A nanobody against a bacterial NAD kinase

The target is the inorganic polyphosphate/ATP-NAD kinase of Enterobacteriaceae, an enzyme that phosphorylates NAD to make NADP. The sequence used may cover only one domain.

Target sequence: MNNHFKCIGIVGHPRHPTALTTHEMLYRWLCTKGYEVIVEQQIAHELQLKNVKTGTLAEIGQLADLAVVVGGDGNMLGAARTLARYDIKVIGINRGNLGFPD

Starting nanobody: QVQLVESGGGSVQAGGSLRLSCAASGYTLINSVVAWFRQAPGKGDERVAVIAMETGLANYADSVKGRFTISQDNAKNTVYLQMNSLKPEDTALYYCASLVRRGGYLTPDNWGQGTQVTVSS

Predicted starting complex, target first:
């Protein structure tokens, strides 16, 4: 039985206005792929994301199978430091890493 | 000795409801992540719901989302699975497990023997 790869946490503060939509696009895309998705609650509030599931970094560290950090290297280092105690897999992305088809 | 004991299984017609319980002894679940799994005949195990016991934050497999609800009662050291709108495809042995992170993956550490759920057409 594959008991992992069902819950994805989205973390990382946007640096620029165009990055404001990256969290929502990623959330939506992952949901269409059948994942349960949790956006870090402070970020969801700051970006005014609607109809998204939220949790604290601690809750993401406990529950998620993978944390995806949206943003630049500073966001990656900050999120990695906070999440390190939970031994959760972490990957970083930015808008250039998202390969959306036309 | 650490034990998880499931109860509440049984037979029900499609569209019906059941509530499963998972009681722990030998350790306290409050700081744990607990999941319900099911094993249907001839299939591998599926993680259907998971909960952070301290806060109650939960997530669900897509196949049960909107129909099943996992919850906790930390005073009773117990986790529940409320199963509504049951379908024949939900027929399985249901068991609970406490999860730990090993090599970055949430994996079962302790689990129960399970309780059978049978949903007839």
């Amino acid at each position: 039985m594959n008991n992992h790869f069902k819950c994805i946490g989205i973390v990382g503060h946007p640096r620029h206005p165009t990055a404001l939509t990256t969290h929502e696009m990623l959330y939506r895309w992952l949901c269409t792929k059948g994942y349960e998705v949790i956006v870090e609650q402070q970020i969801a509030h700051e970006l005014q994301l609607k109809n998204v599931k939220t949790g604290t970094l601690a809750e993401i560290g406990q529950l998620a199978d993978l944390a995806v950090v949206v943003g630049g290297d500073g966001n990656m280092l900050g999120a990695a430091r906070t999440l390190a105690r939970y031994d959760i897999k972490v990957i970083g992305i930015n808008r250039g890493n998202l390969g959306f088809p036309d | 000795q650490v034990q998880l004991v499931e109860s509440g299984g049984g037979s029900v017609q499609a569209g019906g409801s059941l509530r499963l319980s998972c009681a722990a002894s030998g350790y306290t679940l409050i700081n744990s992540v607990v999941a319900w799994f099911r094993q249907a005949p001839g299939k591998g195990d599926e993680r259907v719901a998971v909960i952070a016991m301290e806060t109650g934050l939960a997530n669900y497999a897509d196949s049960v989302k909107g129909r099943f609800t996992i919850s906790q009662d930390n005073a009773k050291n117990t986790v529940y699975l409320q199963m509504n709108s049951l379908k024949p495809e939900d027929t399985a042995l249901y068991y609970c497990a406490s999860l730990v992170r090993r090599g970055g993956y949430l994996t079962p550490d302790n689990w129960g023997q399970g309780t059978q759920v049978t949903v007839s057409s």

The site comprises a short target helix carrying Glu59, Gln62 and Leu63, neighboring strands carrying Cys7 and Glu36, and loops that contribute Phe5, Asp65, Asp87 and Lys89. Both chains are numbered sequentially, with no antibody numbering scheme. All structures and binding changes described here are computed predictions, not experimental observations. Each round mutates the best design so far, called the parent sequence.

Round 1 introduces V50T in CDR2, where the binder's Val50 rests against target Leu63. Predicted affinity is lower, and the variant has no reliable binding pose. Threonine has nearly the shape of valine but swaps a methyl for a hydroxyl, which probably suits a leucine neighbor poorly.

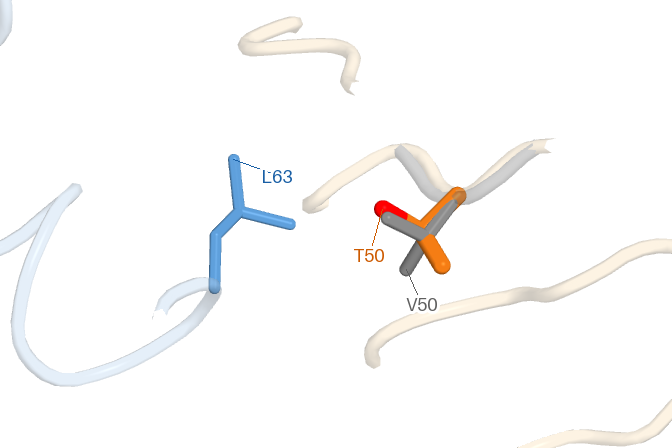
V50T overlaid on the parent's pose, with the old side chain in gray, the new one in orange and target Leu63 in blue. Throughout, dashed lines are the polar contacts of just the one model drawn; the text goes by what most predictions agree on, which may be fewer bonds.

Round 2 combines V33Y and Y105S. The binder's Val33, in CDR1, lies against target Gln62, while its Tyr105, in CDR3, covers target His4, Phe5 and Lys89. The pair scores below the parent in the prediction, and the model cannot place it with confidence. One mutation adds a ring and the other removes one, but their effects cannot be separated here.

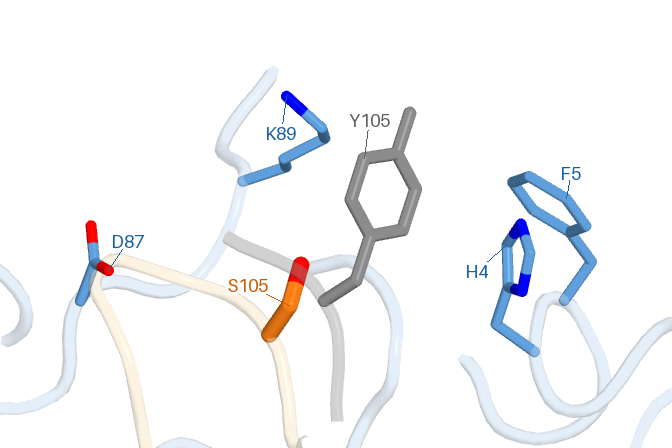
Y105S overlaid on the parent's pose, near target His4, Phe5, Asp87 and Lys89.

In round 3, V50I and L106F alter two binder residues that both touch target Leu63. The result is a predicted loss, with an uncertain pose. Both replacements are hydrophobic but larger, so crowding around the leucine is plausible, from either one or both.

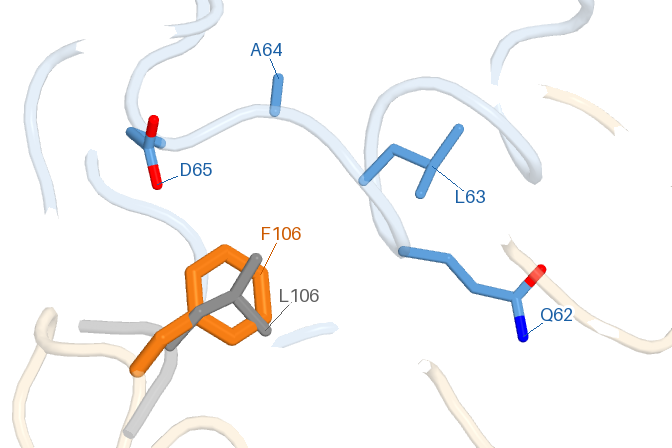
L106F overlaid on the parent's pose, beside target residues Gln62 to Asp65.

Round 4 makes N31T in CDR1, where the binder's Asn31 only grazes target Gln62. The modelled interaction gets stronger, and N31T enters the parent sequence. Thr31 is just as peripheral, so the contacts do not explain the gain.

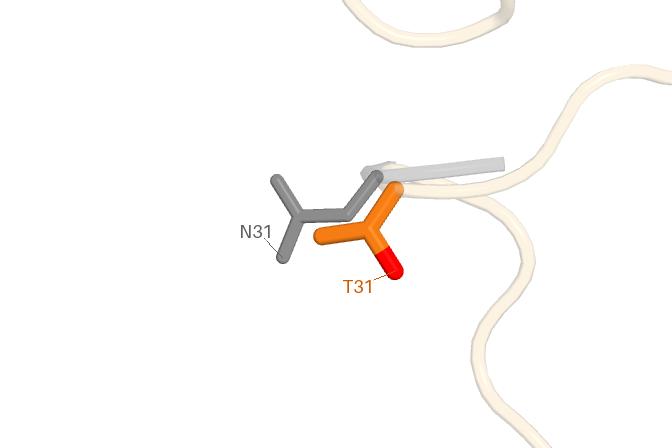
N31T, with no target residue near enough to be drawn.

Round 5 pairs V50W with R102N, changing the binder's valine against target Leu63 and an arginine that brushes target Asp87. Predicted affinity is much lower, and no dependable pose emerges. Tryptophan may be too bulky for the valine's place, although losing a positive charge near Asp87 could also contribute.

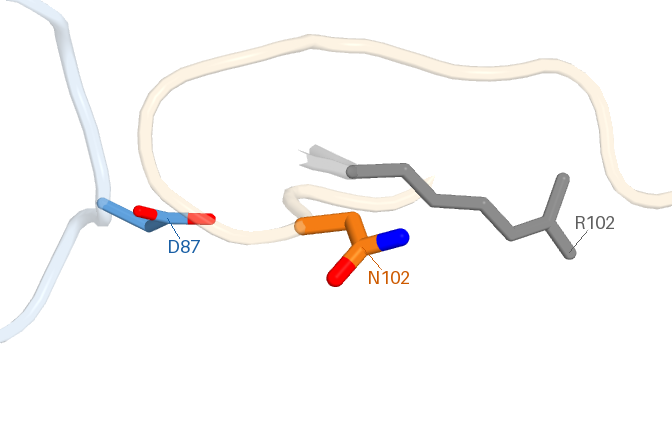
R102N overlaid on the parent's pose, near target Asp87.

Round 6 tests L106W alone, at the CDR3 leucine that meets target Leu63. It comes out far behind in the prediction and lacks a convincing pose. A broad, rigid indole probably cannot fit where two leucines pack together.

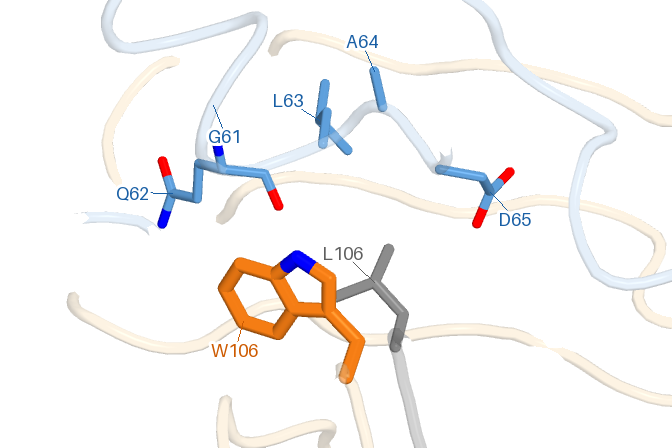
L106W overlaid on the parent's pose, beside target residues Gly61 to Asp65.

Round 7 changes the same contact with target Leu63 through L106R. A large predicted loss follows, and the pose is again uncertain. Although target Asp65 is nearby, the position seems to call for a compact hydrocarbon, which a long, charged arginine cannot supply.

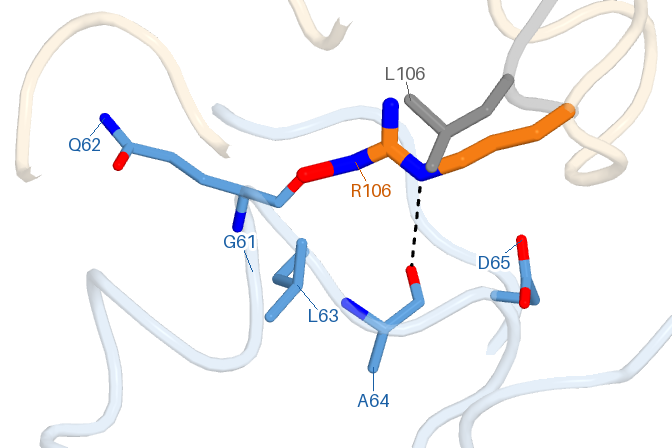
L106R beside target Gly61, Gln62, Leu63, Ala64 and Asp65.

In round 8, Y105W replaces the binder tyrosine that now lies against target Phe5 and Lys89. The modelled interaction gets much weaker, with no well-defined pose. Aromatic character is retained, so the size or shape of the indole is the likelier difficulty.

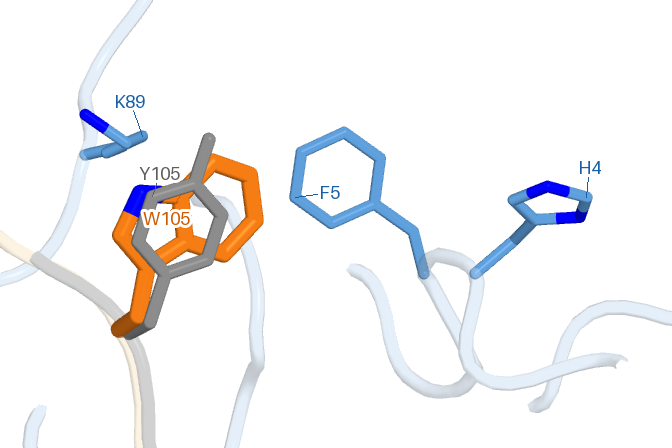
Y105W near target His4, Phe5 and Lys89.

Round 9 introduces R101I in CDR3. The binder's Arg101 hydrogen-bonds to the backbone of target Gly61, Gln62 and Ala64 and leans on Asp87 and Ile88. The variant scores far below the parent in the prediction and cannot be positioned reliably. Arginine can donate hydrogen bonds to the exposed carbonyls at the end of a helix, and an isoleucine side chain cannot, which probably accounts for the loss.

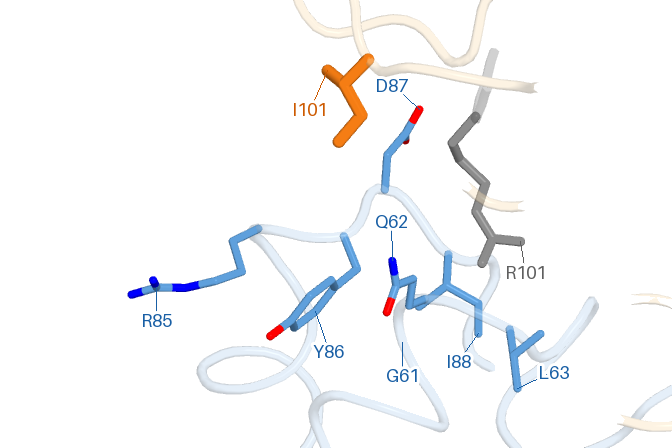
R101I overlaid on the parent's pose, among target Gly61 to Leu63 and Arg85 to Ile88.

Round 10 takes V50I on its own, at the binder valine facing target Leu63. Predicted affinity is lower. Ile50 still touches the leucine, so the contacts offer no clear cause. Together with the earlier variants, the result suggests a space with little tolerance for either added bulk or polarity.

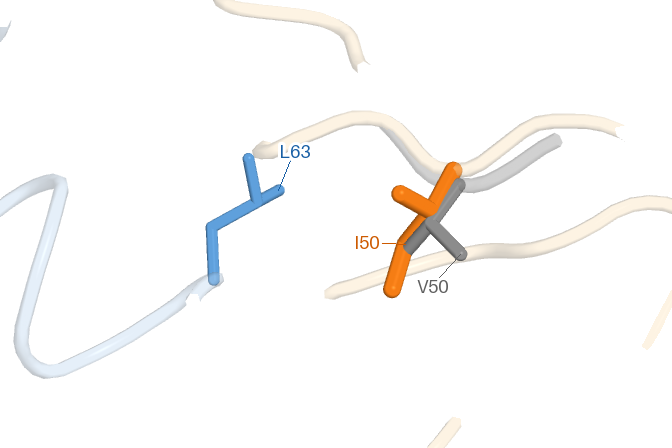
V50I next to target Leu63.

Round 11 makes N59T in CDR2, where the binder's Asn59 sits against target Cys7 and Glu36. This brings a large predicted gain, and the mutation is carried forward. Thr59 keeps both neighbors and also reaches target Phe5. The binder's Arg47 and Ala61 now pack against that phenylalanine too, and Arg47 hydrogen-bonds to its backbone. The compact, partly nonpolar threonine appears to let this face of the nanobody settle closer to the target.

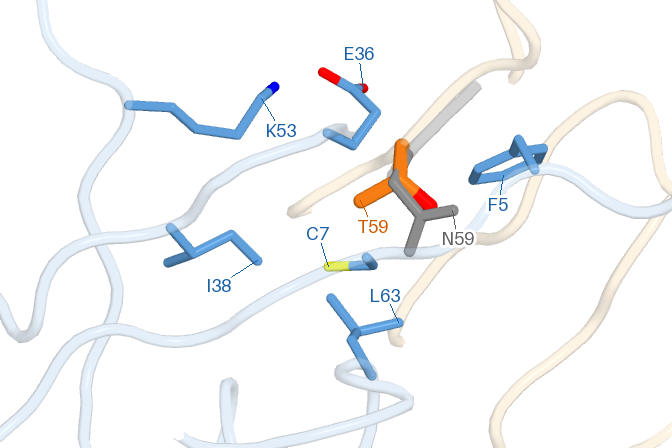
N59T among target Phe5, Cys7, Glu36, Ile38, Lys53 and Leu63.

Round 12 applies R101K to the binder arginine that bonds to the backbone of target Gly61, Gln62 and Ala64 and rests on Asp87 and Ile88. The modelled interaction becomes much weaker. Lys101 bonds to the backbone of Gly61, Ala64 and Asp87 but gives up Gln62 and Ile88. Elsewhere, binder Val33 gains target Leu63 and binder Tyr105 gains target Phe5, while binder Arg47 and Thr59 lose their hold on Phe5. Positive charge alone seems insufficient, and the broad, flat guanidinium group may help seat the whole interface.

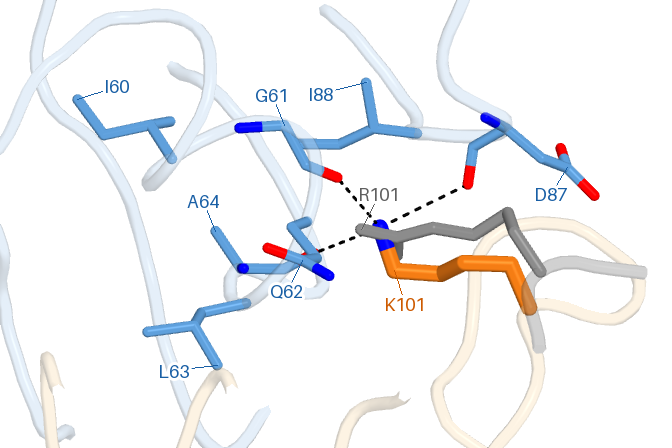
R101K near target Ile60 to Ala64, Asp87 and Ile88.

Round 13 combines T59K and R101Y, replacing the binder's threonine against target Phe5, Cys7 and Glu36 and its arginine at the end of the target helix. The prediction puts the pair far behind, with no trustworthy pose. Tyrosine cannot reproduce arginine's hydrogen bonding and lysine is much longer than threonine, so either could be responsible.

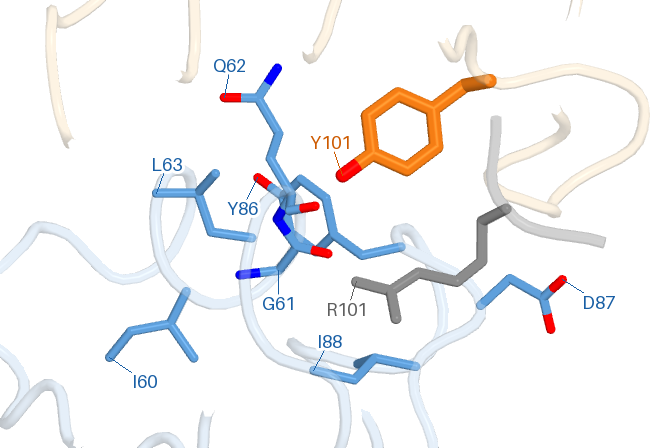
R101Y overlaid on the parent's pose, near target Ile60 to Leu63 and Tyr86 to Ile88.

Round 14 brings together A52S and Y105D. The binder's Ala52 touches target Leu63, and its Tyr105 lies along target Lys89. Predicted affinity is higher, and both mutations join the parent sequence. Ser52 stays against Leu63 and adds a hydrogen bond to target Gln62, while Asp105 forms a salt bridge with Lys89. Each supplies a polar partner for a polar target residue, but neither can be credited separately.

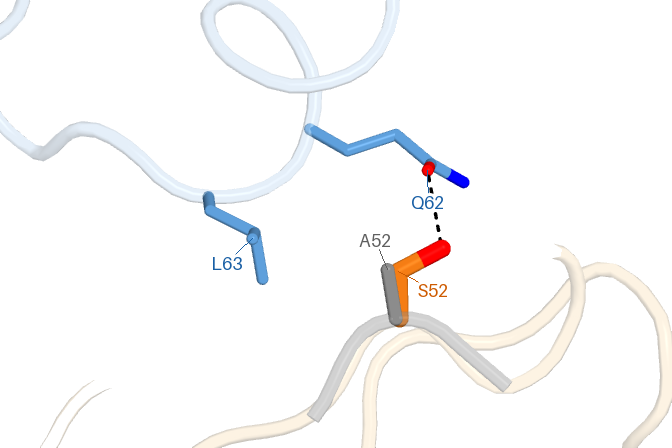
A52S beside target Gln62 and Leu63.

In round 15, V33Y is made alone, at a binder valine now touching both target Gln62 and Leu63. The predicted loss is large, and the pose is unresolved. There is probably no room for a ring against the helix, which may also have contributed to the outcome of round 2.

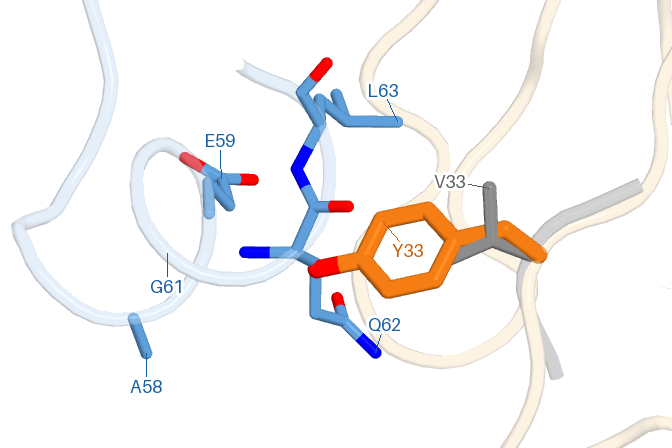
V33Y overlaid on the parent's pose, near target Ala58, Glu59, Gly61, Gln62 and Leu63.

Round 16 isolates T59K, at the binder threonine nestled against target Phe5, Cys7 and Glu36. The variant scores far below the parent in the prediction, and its placement is uncertain. Lysine might in principle pair with Glu36, but the binder's Lys65 already does so in the starting design, and a long, charged chain probably disrupts the close packing.

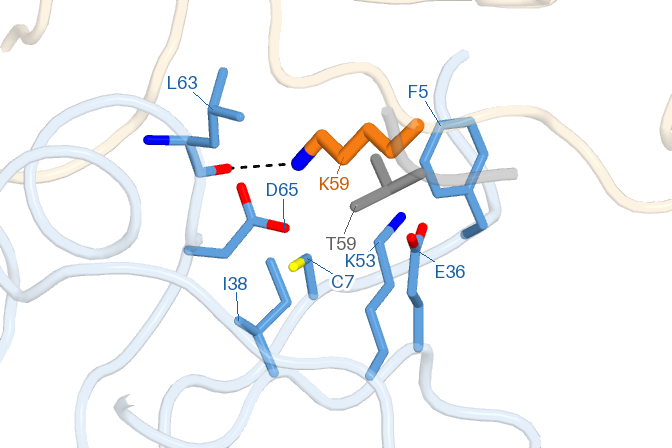
T59K among target Phe5, Cys7, Glu36, Ile38, Lys53, Leu63 and Asp65.

Round 17 makes G103N and D105E in CDR3. The binder's Gly103 skims target Asp87 and Lys89, and its Asp105 is salt-bridged to Lys89. Predicted affinity is essentially unchanged, so the parent sequence stays. Glu105 preserves the salt bridge, Asn103 makes a backbone hydrogen bond to Asp87, and binder Arg101 gains one to the backbone of target Tyr86. Either acid appears able to reach the lysine, and the added bonds bring no net predicted benefit.

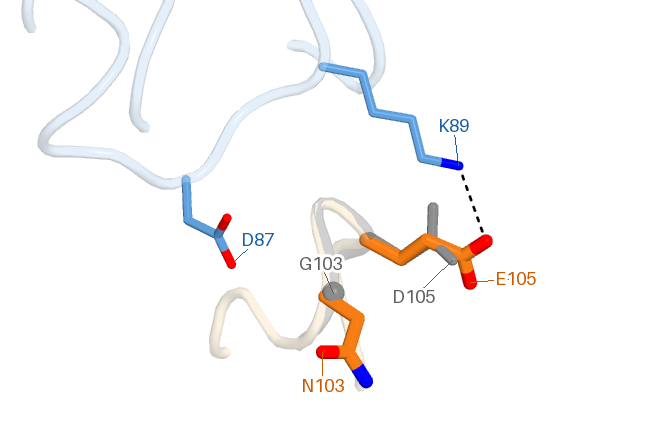
G103N and D105E near target Asp87 and Lys89.

Round 18 shifts the acid along the loop with G104D and D105G. In the parent, the binder's Gly104 makes a backbone hydrogen bond to target Asp87, and Asp105 pairs with target Lys89. The variant comes out behind in the prediction. Asp104 touches Lys89 without forming a salt bridge, the Gly104 bond is gone, and Gly105 merely brushes target Asp65. New backbone bonds, from binder Arg101 to target Tyr86 and from binder Leu106 to Asp65, do not compensate. The placement of the charge, the flexibility of glycine at 104, or both may matter.

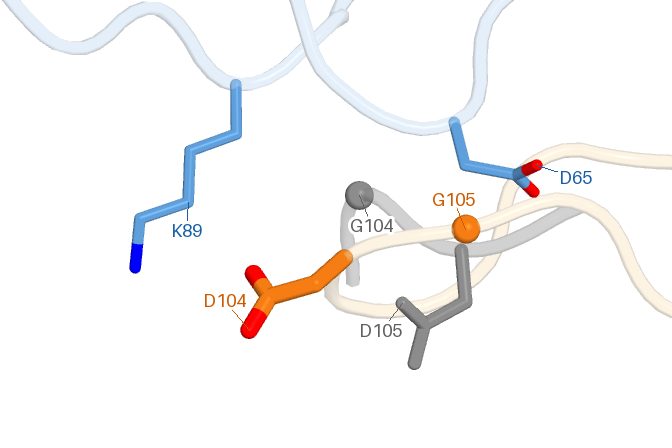
G104D and D105G near target Asp65 and Lys89, with the parent overlaid on the new pose.

Round 19 tests L106F alone, at the binder leucine packed against target Leu63. The modelled interaction gets much weaker, and Phe106 holds no consistent contact with the target. As with tryptophan and arginine, a larger side chain seems unable to take the leucine's place.

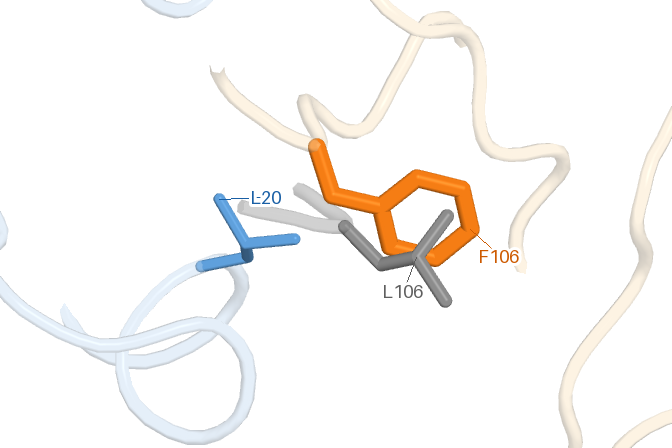
L106F with target Leu20, the parent overlaid on the new pose.

The best design is the one from round 14, carrying N31T, A52S, N59T and Y105D. It comes out far ahead of the starting nanobody in the prediction, and its interface is modelled with confidence.

Final nanobody: QVQLVESGGGSVQAGGSLRLSCAASGYTLITSVVAWFRQAPGKGDERVAVISMETGLATYADSVKGRFTISQDNAKNTVYLQMNSLKPEDTALYYCASLVRRGGDLTPDNWGQGTQVTVSS

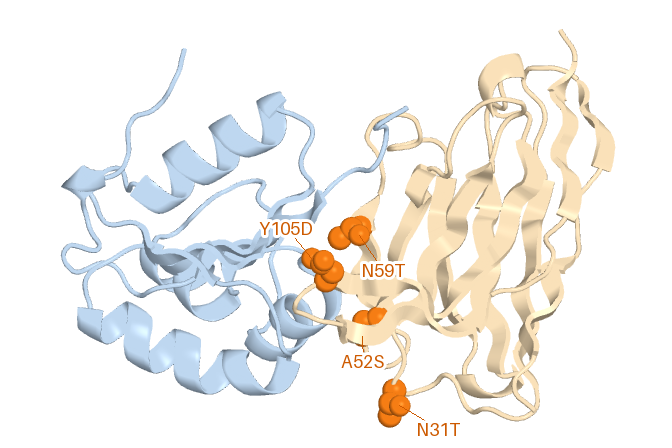
The final complex, with the target in pale blue, the binder in pale orange and the side chains that differ from the start as orange spheres.

The predictions favor a binder that surrounds target Leu63 and Phe5 with modestly sized side chains: valine at binder positions 33 and 50, leucine at 106 and threonine at 59, the change behind the largest single-step gain. They favor arginine at 101 to engage the backbone at the end of the target helix, a role that even lysine fills poorly. Serine at 52, facing target Gln62, and aspartate at 105, facing target Lys89, are favored as a pair, with Gly104 retained. Threonine at 31 is also preferred, for no evident structural reason. The binder's framework residues Arg47 and Lys65 form salt bridges with target Asp65 and Glu36, and its Thr55 and Leu57 meet target Glu59, although none of these is tested by mutation.

The predictions disfavor aromatic rings at binder positions 33 and 106, extra bulk or polarity at 50, tryptophan at 105, and long, positively charged side chains at 59 and 106. On this surface they favor close fit and well-placed polar partners over larger side chains.